Client: The target is a BrnT family toxin. Its site poses a mixed chemical problem: a binder has to cover greasy side chains on a set of strands while also suiting the polar and charged groups around them.

Target sequence: MNIHEFIWNDDIIYHIARHNVDPEEVEEVCFGKPIIVKNKQASKGLNLTYYALGKTESGRYLFVMFIYFKNSRAMVVTARDMDENERKYYRRQSNND

Starting nanobody: QWQLVESGGGLVQAGGSLRLSCTASGFTSRVDIMGWYRQTAGNEREWVAFISYGGSATYADSVKGRFTISRDNAKNTVYLQMNSLKPEDTAVYYCAAIVLGHRPTMHWGQGTPVTVSS

Predicted structure:
Amino acid sequence: MNIHEFIWNDDIIYHIARHNVDPEEVEEVCFGKPIIVKNKQASKGLNLTYYALGKTESGRYLFVMFIYFKNSRAMVVTARDMDENERKYYRRQSNND
Amino acid sequence: QWQLVESGGGLVQAGGSLRLSCTASGFTSRVDIMGWYRQTAGNEREWVAFISYGGSATYADSVKGRFTISRDNAKNTVYLQMNSLKPEDTAVYYCAAIVLGHRPTMHWGQGTPVTVSS
């Protein structure tokens, strides 16, 4: 998966600001070394969303959910600090290269 | 239990217009993002447009300038006004809804077929 550009809209920027996240932090995570997982909704059909787990340049652990468009663009849906289980998963995956 | 019910699909000649509607009901949380995908036989679903609760809209390049997405939050209904239709727009159109939360979830309607004849 290669993302070259994020599509932002004002409502999403406002939404993530409630979690004290700005677009630059999201881009630091997503253009760094994130762990990317495709979301599953096994009993309800297709889920076309992904999430990225990664650290900002300041060391903040973020969860970023996005929709991937095949032309190398993505639209952020939400971003927030990782919860405890997400941090444990991230650390295991990062250590087990 | 939640539902997404599409309407407005049908047969139209090239250059014509159609208006699709999708009403969300039975959701226990606010439906934050609504939109449309479309699918032709043998292909993956293609994104068409999204609109946020606050009304910020985004479009695929192939429909920009011809399609307009809007929503009525009081009715939990999203609309897709499709103008200057081309045979390439022929597809099954699926309503999509995203409920934001700790882990957002994605929901789909059954689809409404649109056929654009030349």

Consultant: Everything said here about binding, structures and outcomes alike, comes from computational prediction rather than measurement. Residues are numbered sequentially along each chain, without an antibody scheme. Each candidate is built on the best design so far, the parent, and every swap is in the binder.

Client: Take S52R, T58Q, M106S and H107N. Ser52 hydrogen-bonds to target Asp11, while the binder's Thr58 and Met106 make only glancing contacts and His107 nothing steady. Would this candidate improve on the start?

Consultant: No, a setback is predicted. The new Arg52 reaches the backbone of target Val76 and Val77, but the binder shifts and gives up hydrogen bonds to Asp11. That loss may matter, though no single swap can be blamed.

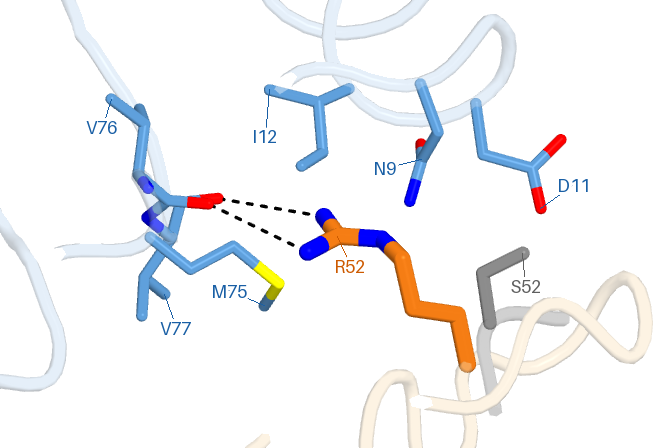
S52R near target Asp11, Ile12, Val76 and Val77, with the old side chain gray, the new one orange and target residues blue. Throughout, dashed lines are the polar contacts of just the one model drawn; the text follows the consensus of the predictions, so the two can differ.

Client: Binder Thr58 only grazes target Ile7, Asn9 and Met75. Is T58I worth it?

Consultant: Not for binding; no change is expected. Isoleucine rests against target Ile7 and Met75, so extra nonpolar contact alone seems to buy little here. The start remains the parent.

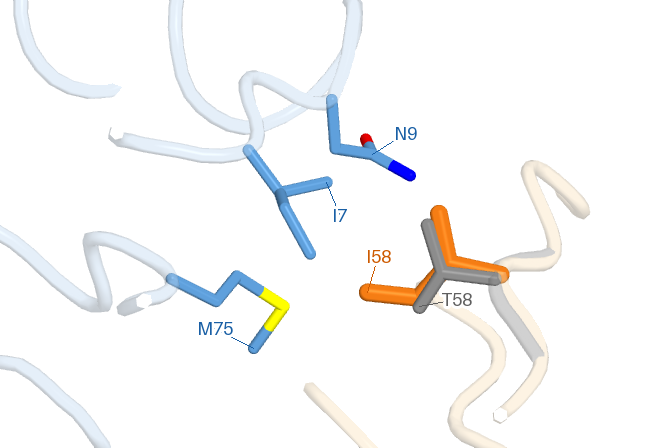
T58I beside target Ile7, Asn9 and Met75.

Client: Consider Y53F, T58V, L100V and R103N. Tyr53 and Thr58 hardly meet the target. Leu100 lies against its His15 and Val77, and Arg103 touches its Phe63 and pairs with its Glu86. Is the set beneficial?

Consultant: No, it is predicted to be inconsequential. Val100 keeps only target His15, and Asn103 has no lasting contact. Perhaps losing the salt bridge is offset by removing a positive charge near target Arg80.

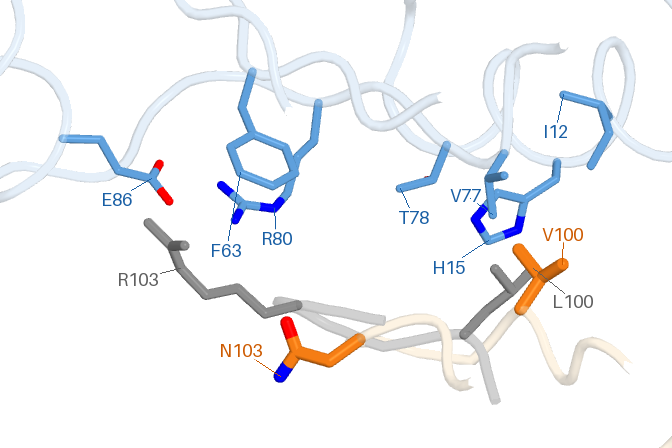
R103N and L100V with target His15, Phe63, Val77, Arg80 and Glu86.

Client: Evaluate T58N, at that same loose contact with target Ile7, Asn9 and Met75: better, worse or equivalent?

Consultant: A better binder, as modelled, and the new parent. Asn58 sits against target Ile7 and the pose moves, letting binder Arg30 form a salt bridge with target Asp11. Isoleucine also reaches Ile7 without helping, so the gain may come from the repositioning.

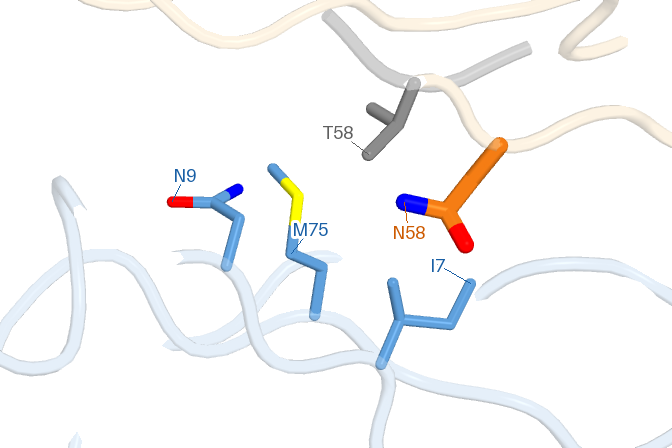
T58N beside target Ile7, Asn9 and Met75.

Client: Now I33Y, H102Y and R103N. In this parent Ile33 leans on target Ile12 and Met75, while His102 and Arg103 have no steady partners. Does the candidate hold on as well?

Consultant: No, it is predicted to hold less well. Tyr33 keeps the same neighbours, and both other new residues hydrogen-bond to target Arg80. However, the pose shifts and binder Arg30 loses its salt bridge, which may outweigh those additions.

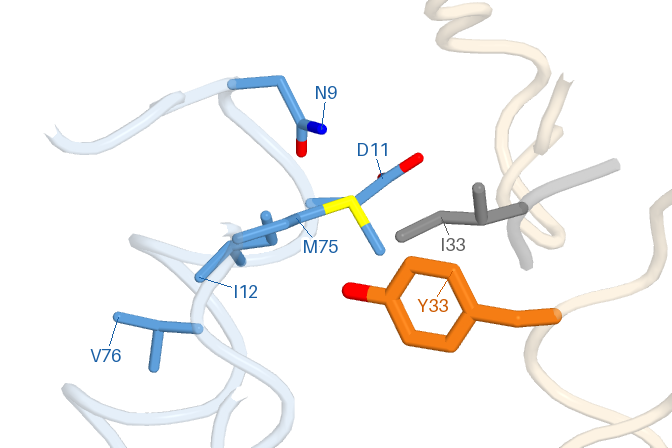
I33Y among target Asp11, Ile12 and Met75.

Client: What about R30G, S56I and L100G? Arg30 pairs with target Asp11, Ser56 brushes target Asn9, and Leu100 nestles among target Asp11, Ile12, His15 and Val77. Would these improve the parent?

Consultant: No, the prediction is a setback. Ile56 meets target Asn9 and Asp11, but neither glycine keeps a steady contact. Removing both a charge pair and a hydrophobic anchor is the likely cost.

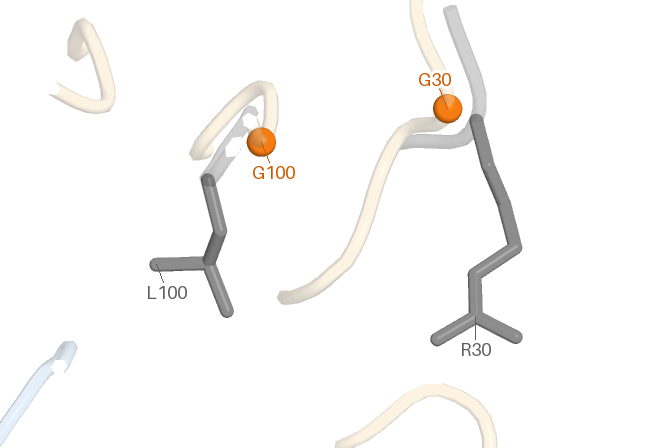
L100G and R30G, with the old binder overlaid on the new pose and no target residue near enough to draw.

Client: Is R30G worth making alone, given the arginine's pairing with target Asp11?

Consultant: Probably not; binding is predicted to fall. Glycine offers nothing to replace the salt bridge, which suggests that the pairing is useful in this parent's pose.

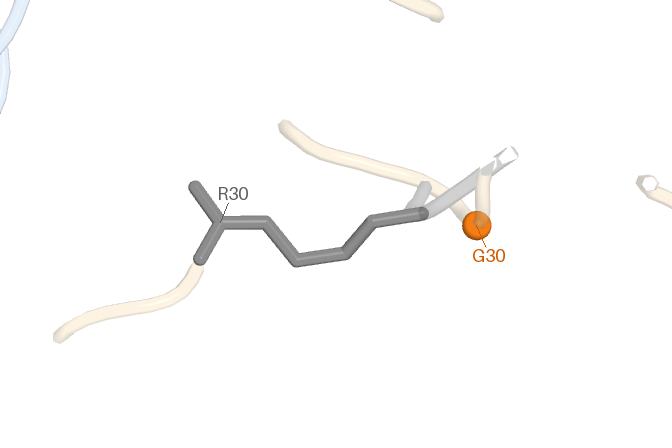
R30G, with the old binder overlaid on the new pose and no target residue near enough to draw.

Client: Next are S56H, Y59E and P104Y. Ser56 skims target Asn9, the Tyr59 backbone hydrogen-bonds to target Arg73, and Pro104 sits on target Val77 and Thr78. Can these be regarded as beneficial?

Consultant: No, they are computed to be detrimental. His56 gains target Asn9 and Asp10, but Glu59 scarcely reaches Arg73, and Tyr104 trades the proline's partners for target Met65. Losing proline may also loosen CDR3, though the effects cannot be separated.

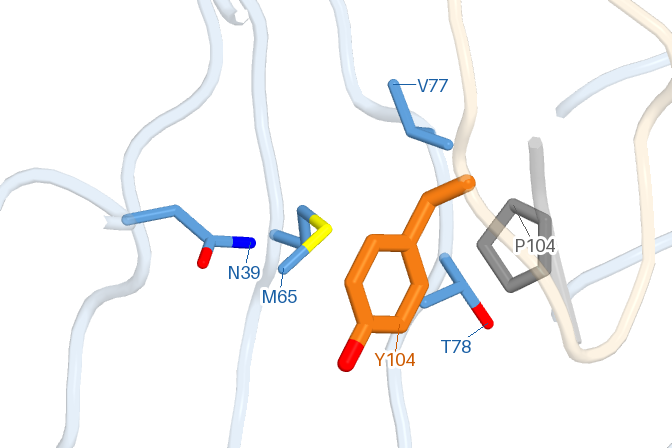
P104Y with target Met65, Val77 and Thr78.

Client: How do you rate Y59W, G101L and M106S? Tyr59 has that backbone bond, and Gly101 grazes target His15. Met106 contacts target Gly45 and Ile67 and bonds backbone to backbone with target Lys44.

Consultant: A far worse binder, by prediction. Both backbone bonds go, Ser106 only brushes target Gln41, and Leu101 adds no firm contact. The candidate seems to surrender interactions without replacing them.

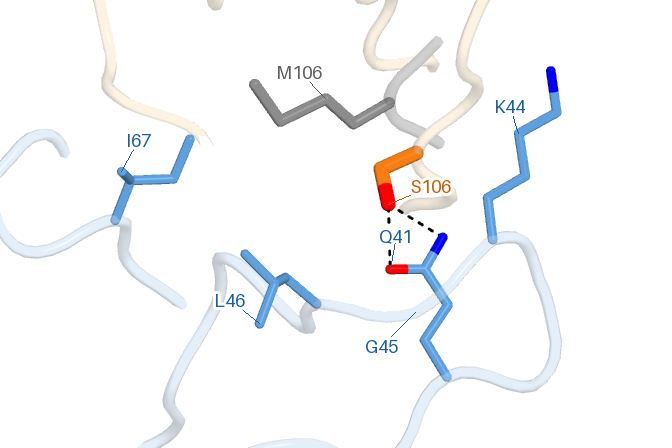
M106S near target Gln41, Lys44, Gly45 and Ile67.

Client: Try Y53Q, L100F and M106E. The Tyr53 backbone bonds to target Asp11, Leu100 lies by target His15 and Val77, and Met106 by target Gly45 and Ile67. Is the hold as good as before?

Consultant: No, a weaker hold is expected. Phe100 keeps most of leucine's neighbours and Glu106 hydrogen-bonds to target Thr49, but the binder moves and its Arg30 salt bridge breaks. Placing a charge where methionine met nonpolar surface may also cost something.

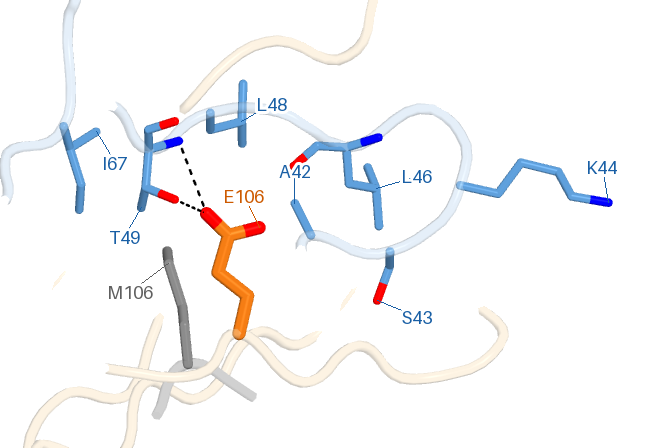
M106E near target Lys44, Leu48, Thr49 and Ile67.

Client: Here are F50V, S52R and L100T. Phe50 covers target Ile67, Phe69 and Met75, Ser52 touches target Asn9, and Leu100 still spans target His15 and Val77. Would this candidate improve on the parent?

Consultant: Yes, an improvement is predicted, and all three swaps carry forward. In a shifted pose, Val50 touches target Met75, Arg52 bonds to the backbone of target Val76 and Val77, and Thr100 has no steady partner. The smaller valine may let the binder settle differently.

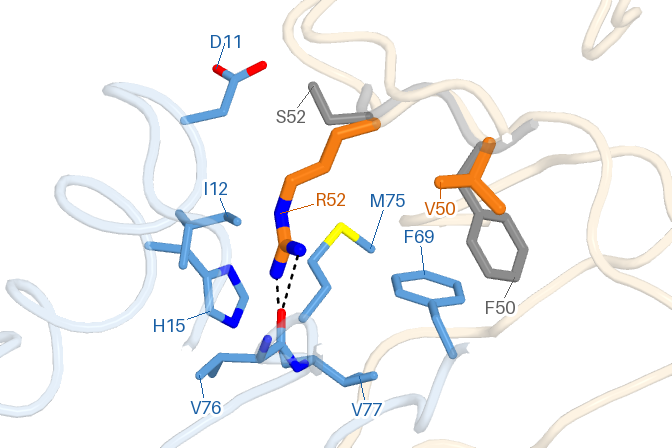
S52R and F50V near target Asp11, Met75, Val76 and Val77, with the old binder overlaid on the new pose.

Client: Binder Val50 touches just target Met75. Is going back with V50F worth it?

Consultant: Probably not; predicted binding drops. Phenylalanine adds contact with target Ile67, while binder Arg103 no longer lies against target Glu86. This isolates valine as the better choice in this parent, perhaps because the ring hinders seating elsewhere.

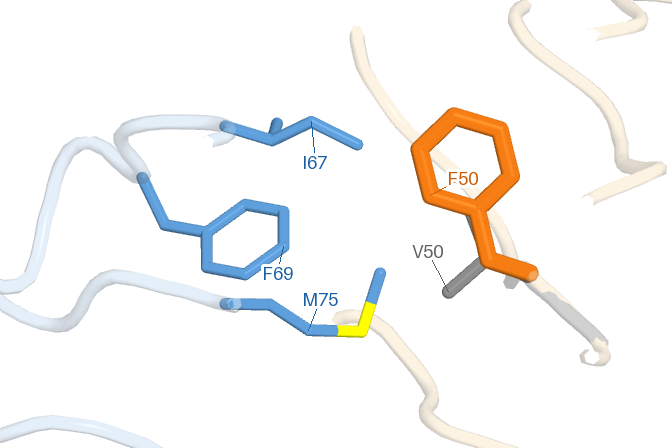
V50F with target Ile67, Phe69 and Met75.

Client: Consider I33L, R52A and R103Y. Ile33 touches target Val77. Arg52 has those backbone bonds and lies along target Asp11 and Ile12. Arg103 meets target Tyr51 and Phe63 and pairs with Glu86, close to Arg80. Are the swaps beneficial?

Consultant: No, together they are modelled as detrimental. Leu33 keeps target Val77, but Ala52 retains only target Asp11, and Tyr103 only target Phe63. The arginines' polar bonds apparently go uncompensated.

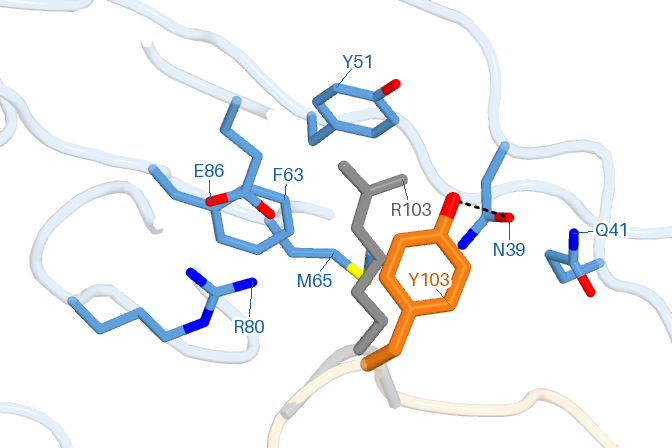
R103Y among target Tyr51, Phe63, Arg80 and Glu86.

Client: From the same parent, evaluate I33L, R52A, T100L and R103Y. The old contacts are as just described, and Thr100 has no steady one. Better, worse or equivalent?

Consultant: Better in the prediction, so this becomes the parent. Leu100 rests on target His15 and Val77, Leu33 adds target Ile12, and Tyr103 lies against target Tyr51 and Phe63 while hydrogen-bonding to Glu86. Only T100L separates this from the previous candidate, so leucine makes the difference in this setting, probably by anchoring CDR3 so that its neighbours fit.

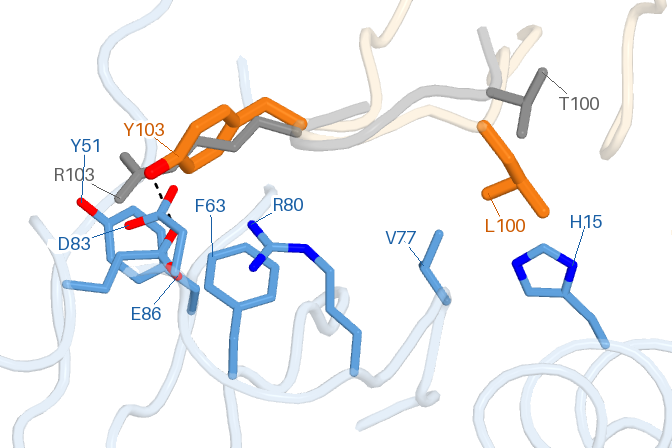
R103Y and T100L with target His15, Tyr51, Phe63, Val77 and Glu86.

Client: Binder Ala52 sits against target Asp11. With A52R, does the candidate hold on as well?

Consultant: No, it is predicted to hold far less well. Arginine regains the backbone of target Val76 and Val77, but binder Leu33 loses target Ile12, and binder Trp47 loses target Ile7 and Met75. Arg52 features in a gain alongside Thr100 and in setbacks alongside Leu100, so room for its bulk seems to depend on its surroundings.

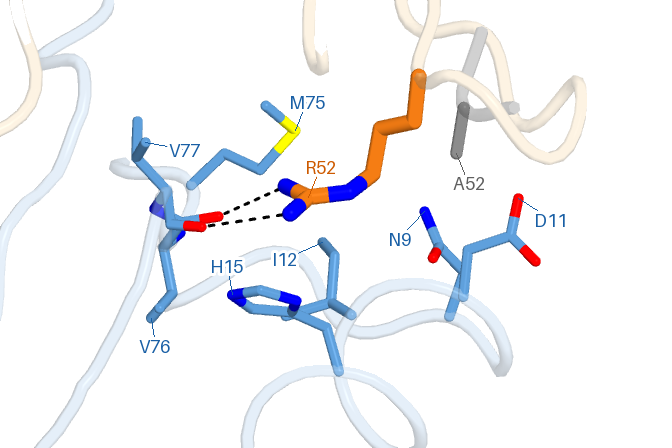
A52R near target Asp11, Ile12, Val76 and Val77.

Client: Binder Ser56 now hydrogen-bonds to target Asn9 and Asp11 through its backbone, and to Asp11 through its hydroxyl. Would S56M improve the parent?

Consultant: No, a large setback is predicted. Methionine lies against target Trp8 and Asn9, but those bonds vanish, as does the one from binder Gly55 to Asp11. A long nonpolar side chain probably disrupts this polar network.

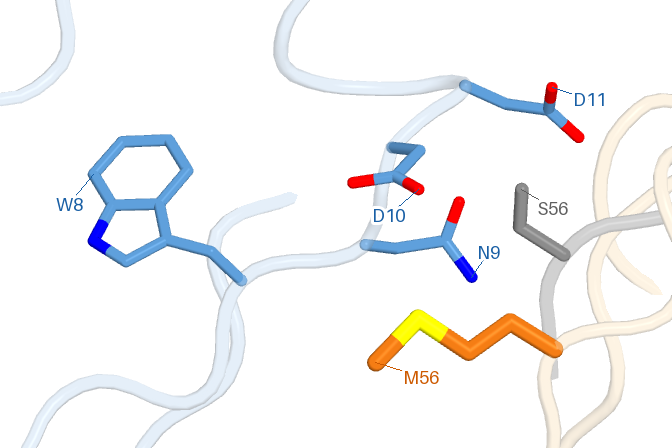
S56M beside target Trp8, Asn9, Asp10 and Asp11.

Client: I'm thinking about L33Y, N58V and H102D. Leu33 touches target Ile12 and Val77. Asn58 now hydrogen-bonds to target Asn9 and the Trp8 backbone, and His102 to target Arg80 and Asp83. Worth it?

Consultant: Probably not; binding is predicted to fall sharply. Tyr33 makes only faint contacts, Val58 touches target Ile7 and Met75 without the hydrogen bonds, and Asp102 keeps just its backbone bond to target Arg80. Any of these losses could contribute.

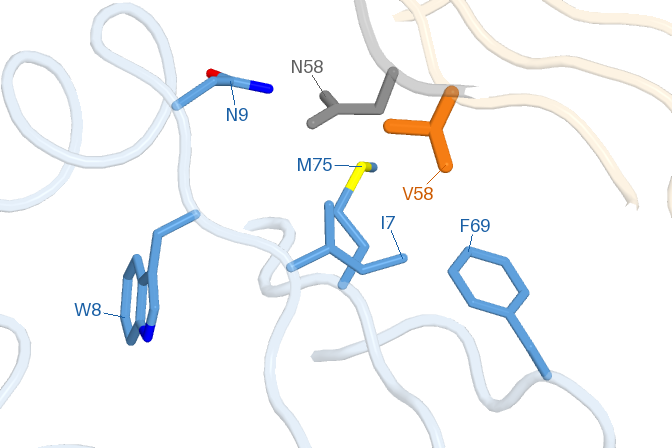
N58V with target Ile7, Trp8, Asn9 and Met75.

Client: Which design comes out best overall?

Consultant: The one carrying I33L, F50V, S52A, T58N and R103Y relative to the start, with Leu100 restored. It is predicted to bind far better than the starting nanobody, and its interface is modelled with confidence.

Final sequence: QWQLVESGGGLVQAGGSLRLSCTASGFTSRVDLMGWYRQTAGNEREWVAVIAYGGSANYADSVKGRFTISRDNAKNTVYLQMNSLKPEDTAVYYCAAIVLGHYPTMHWGQGTPVTVSS

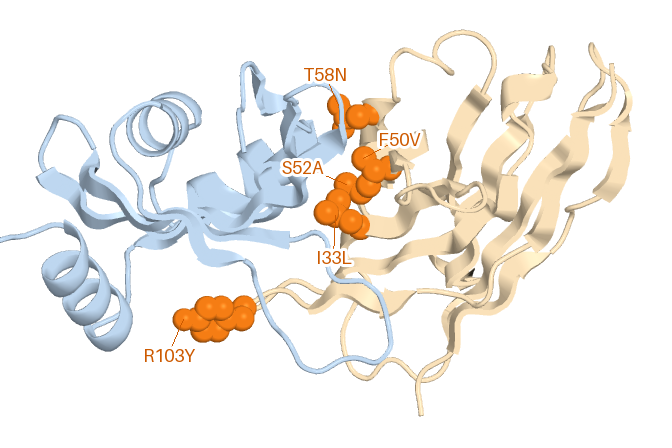
The whole final complex, with the target pale blue, the binder pale orange and side chains that differ from the start as orange spheres.

Client: So what does this target want from a binder?

Consultant: The predictions favor moderately sized nonpolar side chains at the centre: binder Leu100 on target His15 and Val77, Val50 on target Met75, and Leu33 on target Ile12 and Val77. The first two have support from direct comparisons. The binder's Trp47, Ile98 and Pro104 extend this cover over the strands, and its Trp108 lies on the target loop around Leu46.

Around target Asn9 and Asp11, they favor small residues and hydrogen bonding, supplied by binder Ala52, Gly55, Ser56 and Asn58. At the other edge, rings with polar groups seem to suit: binder His102 against target Arg80 and Asp83, and Tyr103 against target Tyr51, Phe63 and Glu86, although neither is tested alone.

In this arrangement, the predictions argue against arginine at binder position 52, methionine at 56 and threonine at 100, and probably against phenylalanine at 50. A bigger side chain can gain contacts locally while costing others elsewhere, so each swap is best judged within the parent that carries it.